A proline, set between a tyrosine and a phenylalanine in a surface loop, marked the binding site on this target, an mRNA interferase from the Terrabacteria group. The binder was a helical miniprotein of 65 residues. Every structure and every judgment of binding here came from computation, and none from measurement.

Target sequence: MIRRGDIHSVNLDPTRGSEANKRRPAVIVSNNEANATATRLGRGVITVVPVTSNIERIYPFQVLLAAVDTGLDRNSKAQAEQIRSIAVERVGARLGVVPNAIMLEIDEALRLHLGL

Starting binder: QTEEEKEAIERIAEADYEELSKKIGPERALIAVSSLYRRFAHLPPKQYAENAERYFAQLREVYSQ

Here is the predicted structure of the unmutated complex.
């Protein structure tokens, strides 16, 4: 359903100004017990790390998500510094999956950014 | 990329791992060097080494916080 390490299309809040709501890929990083509860209730929050295809520069708290590894349609990066909670209703279709080894990189990026 | 170049990058990555392990431990060093390798192993060895140096400089800044 919604599982940690999956990549989903998510509705993020609108940007400022006149820009429309944008759907973006995001990696699910909340634990699966919490994910299952939010899904079962149809209410609650899912924690995600947004993904962008702008990979010109990748900082140590960001992780390369190659298309060949994830099933995304282009090479992208996970932006651990933009971790956020979103309502479960904002989580859309599954776009891919982060392999376990690369999830270890996302875990470390989160620790690095959050000072844990 | 030639087999010789791939072997040169692997040697650089192993040396980077050994050096970084002394500072941040083997588990974190493996993750960091693996991330570097995935990003840059397609480049010529000199460019790989240059990118690794930049990355390690950024890591030193973060760990000193």
């Amino acid at each position: 359903m919604i599982r940690r390490g999956d990549i989903h299309s998510v509705n993020l809040d609108p940007t400022r100004g006149s820009e429309a709501n944008k759907r973006r890929p995001a990696v699910i990083v909340s634990n699966n017990e919490a994910n299952a509860t939010a899904t079962r209730l149809g209410r609650g929050v899912i924690t995600v790390v947004p993904v962008t295809s702008n990979i010109e520069r990748i900082y140590p708290f960001q992780v390369l998500l190659a298309a060949v590894d994830t099933g995304l349609d282009r090479n992208s990066k996970a932006q651990a510094e933009q971790i956020r909670s979103i309502a479960v209703e904002r989580v859309g279709a599954r776009l891919g999956v982060v392999p376990n080894a690369i999830m270890l990189e996302i875990d470390e990026a989160l620790r690095l950014h959050l000072g844990l | 990329q030639t087999e010789e170049e791939k072997e040169a990058i692997e040697r650089i990555a192993e040396a980077d791992y050994e050096e970084l392990s002394k500072k941040i431990g083997p588990e974190r060093a493996l993750i960091a060097v693996s991330s570097l390798y995935r990003r840059f192993a397609h480049l010529p060895p000199k460019q790989y080494a240059e990118n690794a140096e930049r990355y390690f400089a950024q890591l030193r800044e973060v760990y000193s916080q």

On the binder's second helix, R28 formed a salt bridge with target E108, I31 lay against target L104, E105 and E108, and S35 hydrogen-bonded to target E105. Binder R38 paired with target D69 and E105, and both it and R39 hydrogen-bonded to the target's backbone. On the binder's third helix, Y55 and Q58 rested on that proline, target P60, while L59, V62 and Y63 gathered around target L112. Each step was made on the incumbent, the best design up to that point.

The first step introduced R54E and V62I, both in the third helix. Predicted verdict: a large gain. Binder R54 had sat near the like charge of target R57, and the glutamate removed that pairing without yet making a steady contact. Binder V62 had touched only target L112, whereas isoleucine, one carbon larger, also reached P60 and F61. Less repulsion and fuller packing may both have helped. This design became the incumbent.

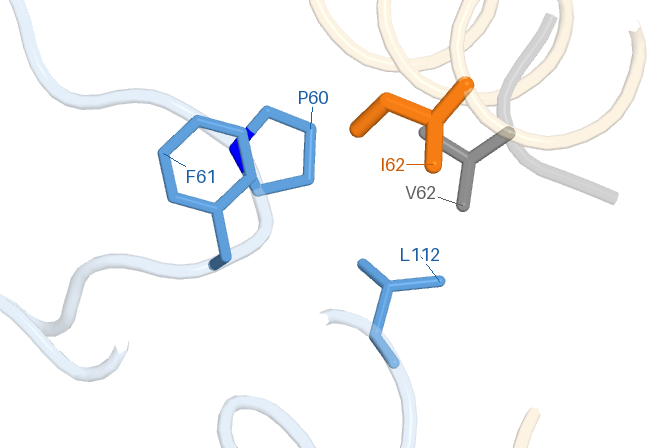
V62I beside target P60, F61 and L112, with the old side chain in gray, the new one in orange and the target's residues in blue. Only one of the repeated predictions is pictured each time, with dashes for its possible hydrogen bonds; the text counts only contacts that most of the models share.

K23I, Y48F and I62V left the binder a much weaker one by prediction. Binder positions 23 and 48, in the first and third helices, had made no steady contact, while the return to valine shortened the side chain that had reached target P60 and F61. The variant could not be placed on the target with confidence. Since the starting design had also carried valine, that substitution seemed an incomplete explanation.

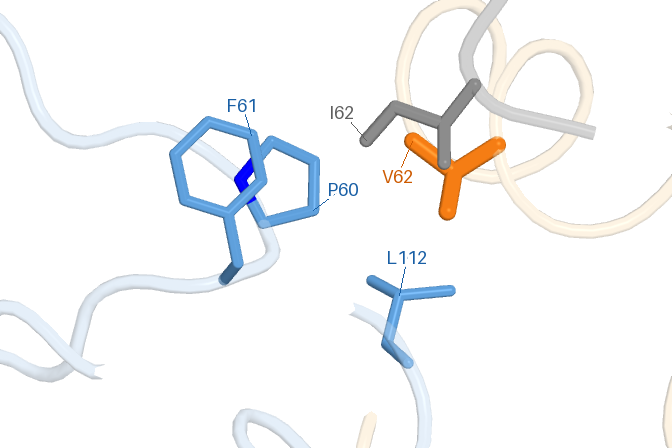
I62V, laid onto the incumbent's pose, with target P60, F61 and L112.

In this model, R39P, L59F and Y63R appeared to make the binder far worse at binding the target. Binder R39 had lain against target I58 and L64, L59 against P60 and L112, and Y63 against L112. No reliable complex emerged. Proline tends to disrupt a helix, phenylalanine added bulk, and arginine brought charge to a greasy patch, so any of the three could have been responsible.

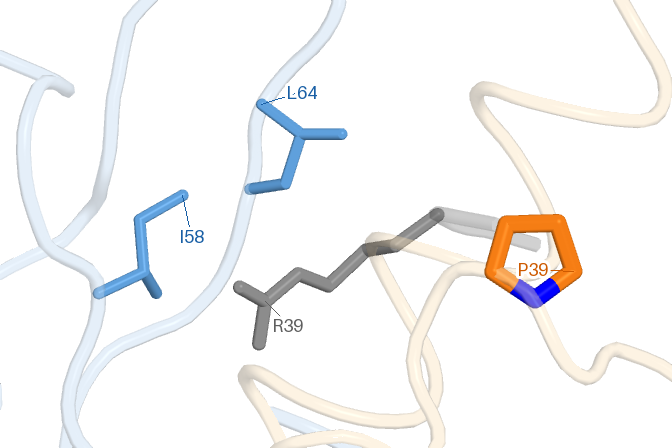
R39P, laid onto the incumbent's pose, with target I58 and L64.

Bearing R39Y and L59Q, the binder was predicted to bind much less strongly. Its position on the target became uncertain. Tyrosine replaced a flexible, charged chain with a rigid ring beside target I58 and L64, and glutamine put a polar amide where leucine had covered target P60 and L112. The same two binder positions had changed in the previous step, again inseparably.

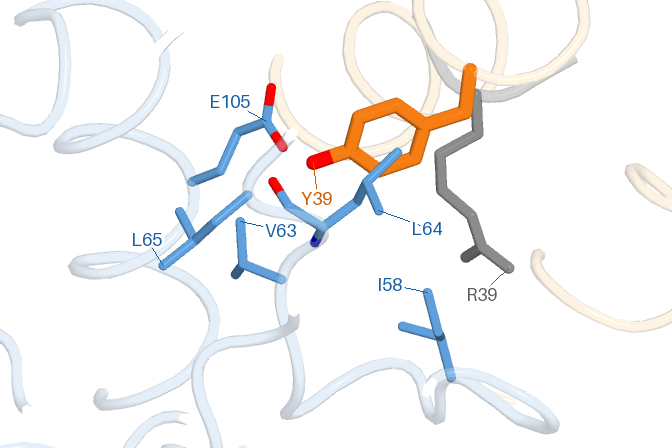
R39Y, superposed on the incumbent, near target I58, V63, L64, L65 and E105.

Next came S35Y, Q58D and I62M. Computed verdict: a large loss. No dependable pose was found. The small binder S35 had hydrogen-bonded to target E105, in a spot where tyrosine may not have fitted. Aspartate offered less surface than glutamine to target P60, and methionine exchanged the compact branch of binder I62 for a longer, more flexible chain.

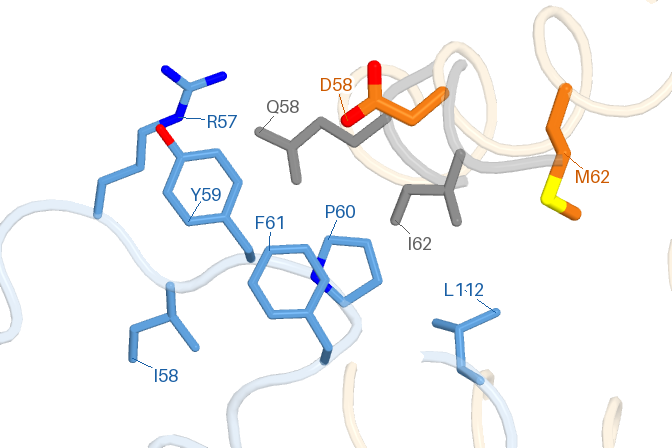
I62M and Q58D, laid onto the incumbent's pose, with target R57 through F61 and L112.

E10M, R28K, Q58E and Y63L gave a stronger predicted binder. Binder E58 kept the contact with target P60 and added a salt bridge to target R57, a plausible benefit of placing an acid beside that arginine. Binder L63 covered target L112 as tyrosine had. Binder K28 still lay against target E108, though without the salt bridge, and position 10, in the first helix, stayed clear of the target. No single substitution could be credited, and all four passed into the new incumbent.

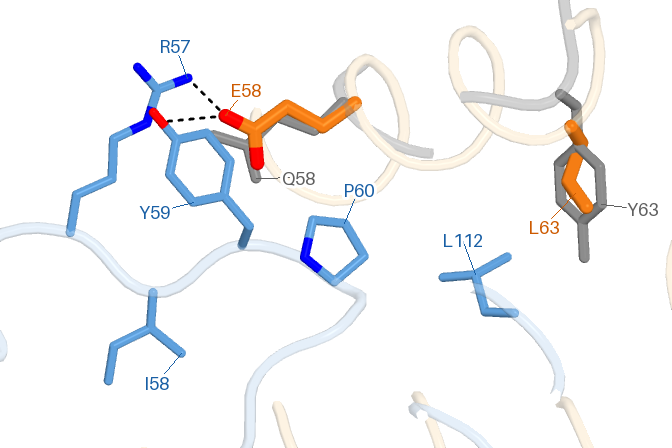
Q58E and Y63L with target R57, I58, Y59, P60 and L112.

With R38W, Y55S and E58Q, the modelled binder appeared far worse at binding. It had no trustworthy pose. Binder R38 had bridged target D69 and E105, hydrogen-bonded to the backbone of L64 and touched I102, and a neutral tryptophan could not form those salt bridges. Serine removed the ring that had rested on target P60, and glutamine gave up the charge that had paired with target R57.

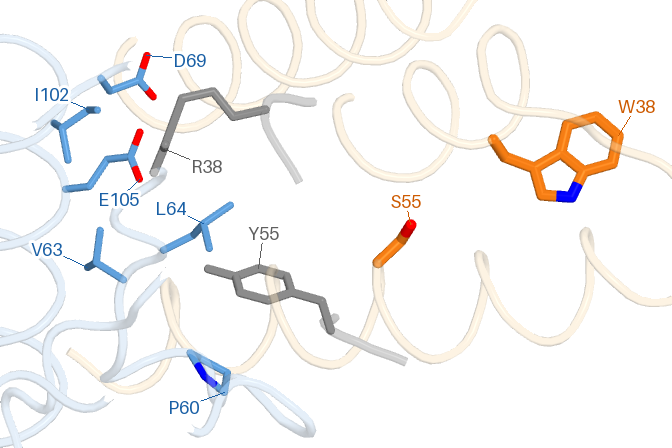
R38W and Y55S, overlaid on the incumbent, with target P60, V63, L64, D69, I102 and E105.

Carrying R38F and L59E, the binder was expected to hold the target far less strongly. The model could not settle on a complex. Phenylalanine had neither the charge nor the hydrogen-bond donors that binder R38 had offered the target's acids and backbone. Glutamate at binder position 59 meanwhile set a charge against target P60 and L112, where burying it would probably be costly.

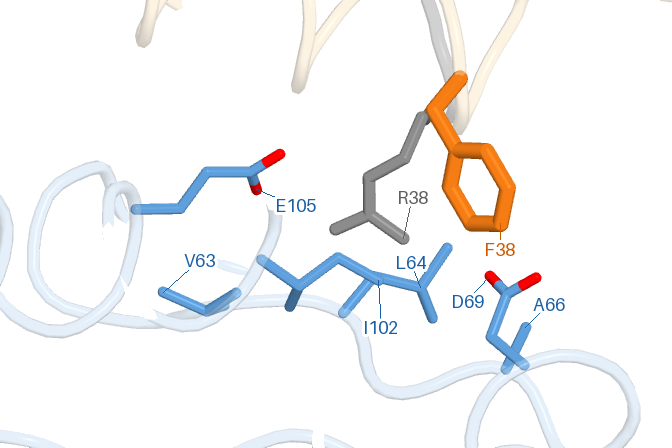
R38F, laid onto the incumbent's pose, with target V63, L64, A66, D69, I102 and E105.

The following step combined Y55L, L59F, I62Y and L63V in the third helix. Predicted verdict: a large loss. All four binder residues had lain against target P60, L112 or both, and the variant had no reliable placement. The patch stayed mostly hydrophobic, but two side chains shrank and two grew into rings, which suggested that shape mattered here as well as greasiness.

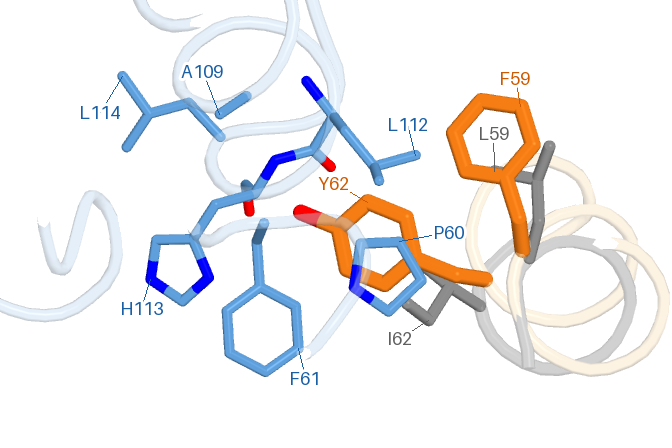
I62Y and L59F, superposed on the incumbent, with target P60, F61, A109, L112, H113 and L114.

K28Q, E58D and L63M left a much weaker binder in the prediction. No convincing pose remained. Glutamine removed the binder's positive charge beside target E108, aspartate shortened the acid that had reached target R57 and P60, and methionine altered the fit against target L112. Each change was chemically modest, and the contacts did not reveal which mattered.

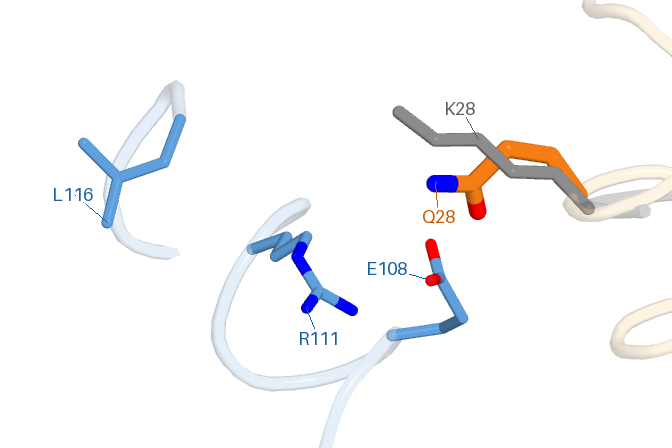
K28Q, laid onto the incumbent's pose, with target E108, R111 and L116.

In this model, K28R, S34A, P44T and I62F appeared to leave the binder far worse at binding. This variant did keep a pose, and binder R28 regained the salt bridge with target E108. Binder position 34 only grazed target E105 before and after, and position 44, in a loop, made no steady contact. Binder F62 still touched target F61 and L112 but lost P60, hinting that a flat ring fitted less well than isoleucine, although it was not tested alone.

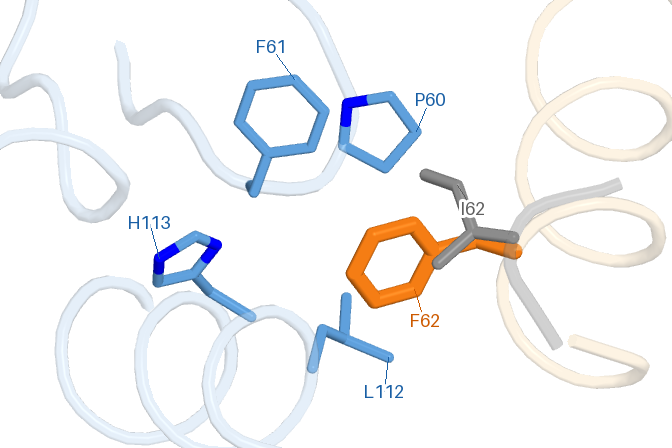
I62F with target P60, F61, L112 and H113.

Bearing K23I, F40Y and R60K, the binder was predicted to bind more strongly. Binder positions 23 and 60 had no steady target contact before or after, and the new Y40, in the second helix, merely brushed target I58. Its neighbour, binder R39, gained a hydrogen bond to the backbone of target Q62, so the benefit may have been indirect. All three substitutions were carried forward in the new incumbent, which also made K23I an unlikely sole cause of the loss in the second step.

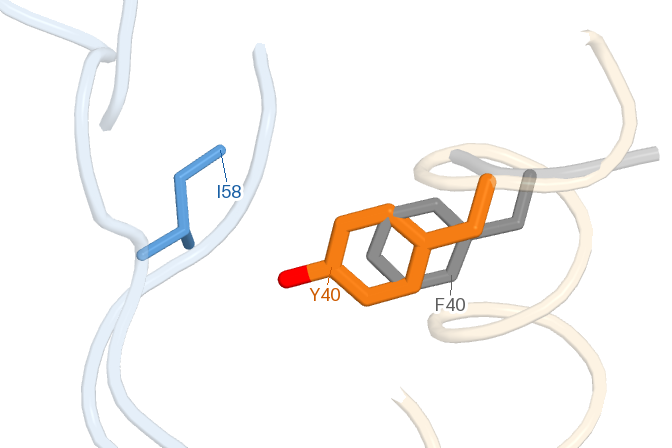
F40Y beside target I58.

S34V and R38Y were then tried together in the second helix. Computed verdict: a large loss. The binder could no longer be placed reliably. Binder S34 had hardly touched target E105, whereas R38 had paired with both D69 and E105. Tyrosine was the third aromatic residue at position 38 to accompany such a loss, pointing to a need for the arginine, though valine's poor helix-forming tendency could also have contributed.

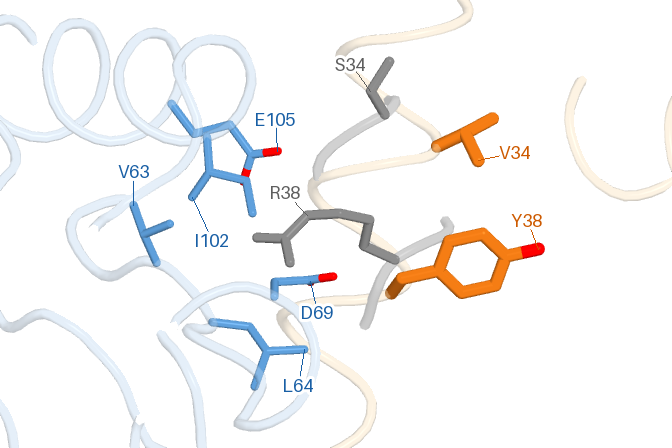
R38Y and S34V, overlaid on the incumbent, with target V63, L64, D69, I102 and E105.

K28N, I31Y and I62Y made for a much weaker predicted binder. Its pose was uncertain. In the incumbent, binder K28 by now formed a salt bridge with target E108, which a short, neutral asparagine could not keep. The two tyrosines replaced isoleucines, one against target L104, E105 and E108 and the other against target P60, F61 and L112, and may have crowded both spots.

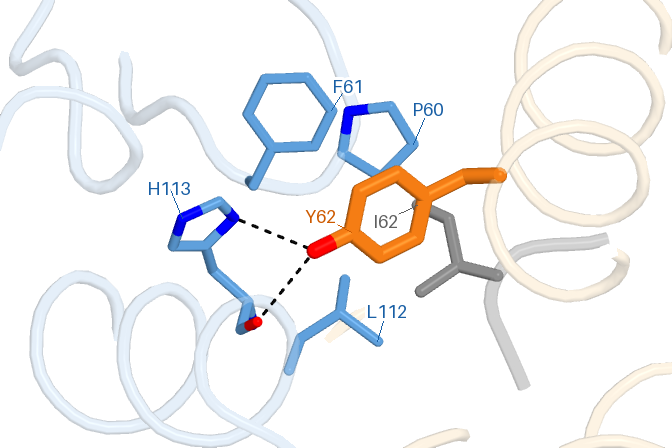
I62Y with target P60, F61, L112 and H113.

R39M and E58D appeared, in the model, to leave the binder far worse at binding. A pose survived, so the changes could be traced. Binder M39 preserved the packing against target I58 and L64 but lost arginine's hydrogen bonds to the backbone of target I58 and Q62. Binder D58 kept the salt bridge with target R57 and the contact with P60, but no longer reached Y59. Backbone hydrogen bonds, loop packing or both therefore seemed to matter.

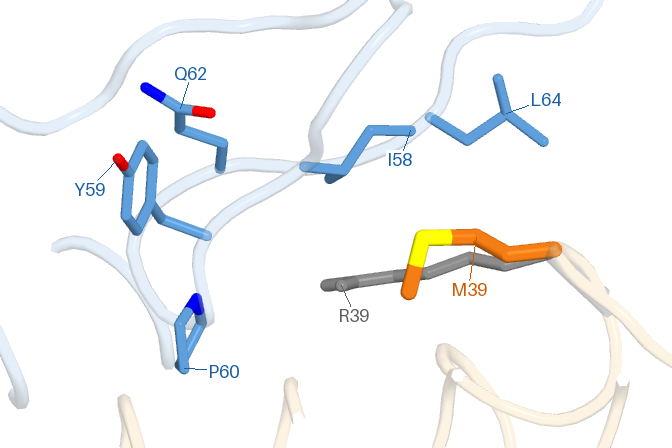
R39M with target I58, Y59, P60, Q62 and L64.

With R39F and E54Q, the binder was expected to bind much less strongly. No credible complex was obtained. Phenylalanine, like methionine, had no side-chain donor for the target's backbone. Binder E54 had formed a salt bridge with target R57 in the incumbent, and glutamine removed the charge that it required.

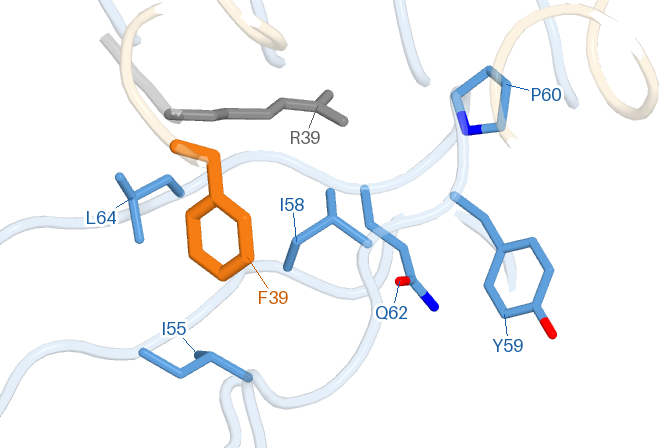
R39F with target I55, I58, Y59, P60, Q62 and L64.

Another step brought F56I and E58L into the third helix. Predicted verdict: a gain. Binder position 56 made no steady target contact with either residue. Binder L58 gave up the salt bridge with target R57 but kept the packing against Y59 and P60. Together with the losses that included aspartate, this suggested that covering the loop mattered more here than charge, perhaps because binder E54 also served target R57. F56I may have contributed too, and both substitutions entered the new incumbent.

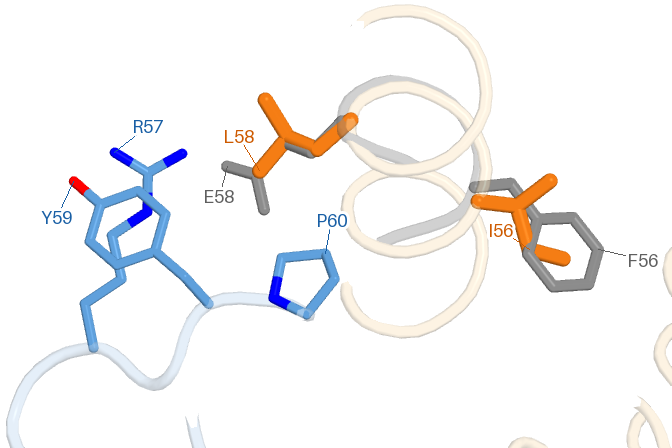
E58L and F56I with target R57, Y59 and P60.

K28I and Y40F left the binder much weaker by prediction. It lacked a dependable pose. Isoleucine could not maintain the salt bridge from binder K28 to target E108, and phenylalanine removed the hydroxyl from a residue that had lightly touched target I58. Earlier incumbents had held a pose with F40, making the lost charge the likelier cause.

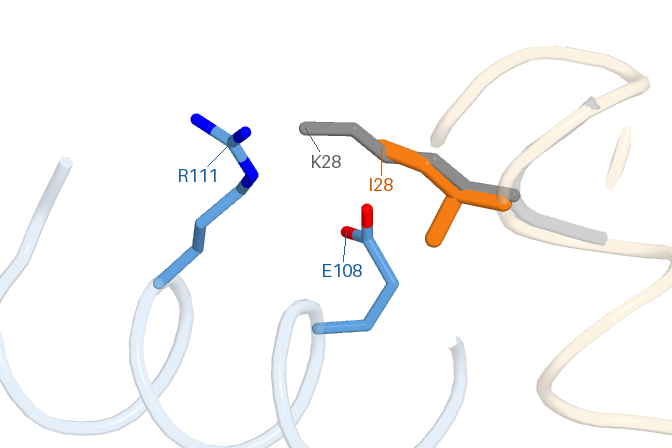
K28I, laid onto the incumbent's pose, with target E108 and R111.

The best design overall was thus the incumbent formed by F56I and E58L. Relative to the start it carried E10M, K23I, R28K, F40Y, R54E, F56I, Q58L, R60K, V62I and Y63L. Its interface was modelled with confidence, and it was predicted to bind far better than the starting binder.

Final binder: QTEEEKEAIMRIAEADYEELSKIIGPEKALIAVSSLYRRYAHLPPKQYAENAEEYIALLKEILSQ

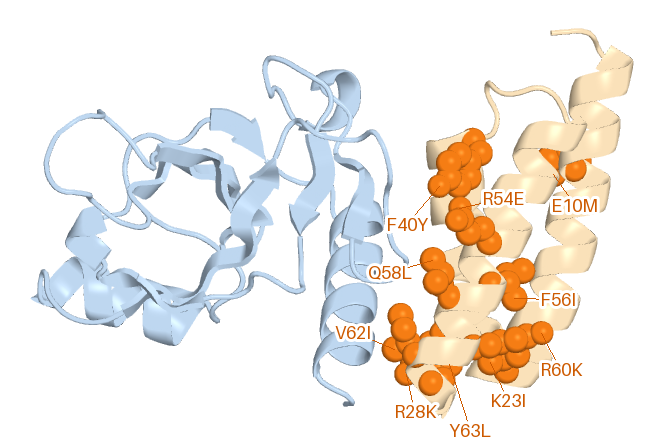
The whole final complex, with the target in pale blue, the binder in pale orange and the side chains that differ from the start as orange spheres.

Because substitutions always came in groups, the preferences at single positions remained inferences. On the binder's second helix, the predictions favored positive charge facing the target's acids: lysine or arginine at 28 for E108, and arginine at 38 for D69 and E105. Between them, binder I31 supplied packing and the small S35 a hydrogen bond. They also favored arginine at 39, which in the final design hydrogen-bonded to the backbone of target I58, Y59 and Q62.

On the third helix, the predictions favored an acid at 54 opposite target R57, followed by a closely fitted hydrophobic surface: binder Y55 and L58 over the target's P60 loop, and L59, I62 and L63 around target L112, with I62 also reaching F61. They weighed against neutral residues at 28, replacing either arginine at 38 or 39, aromatic rings at 31, 35, 59 or 62, polar residues at 59 and a short aspartate at 58.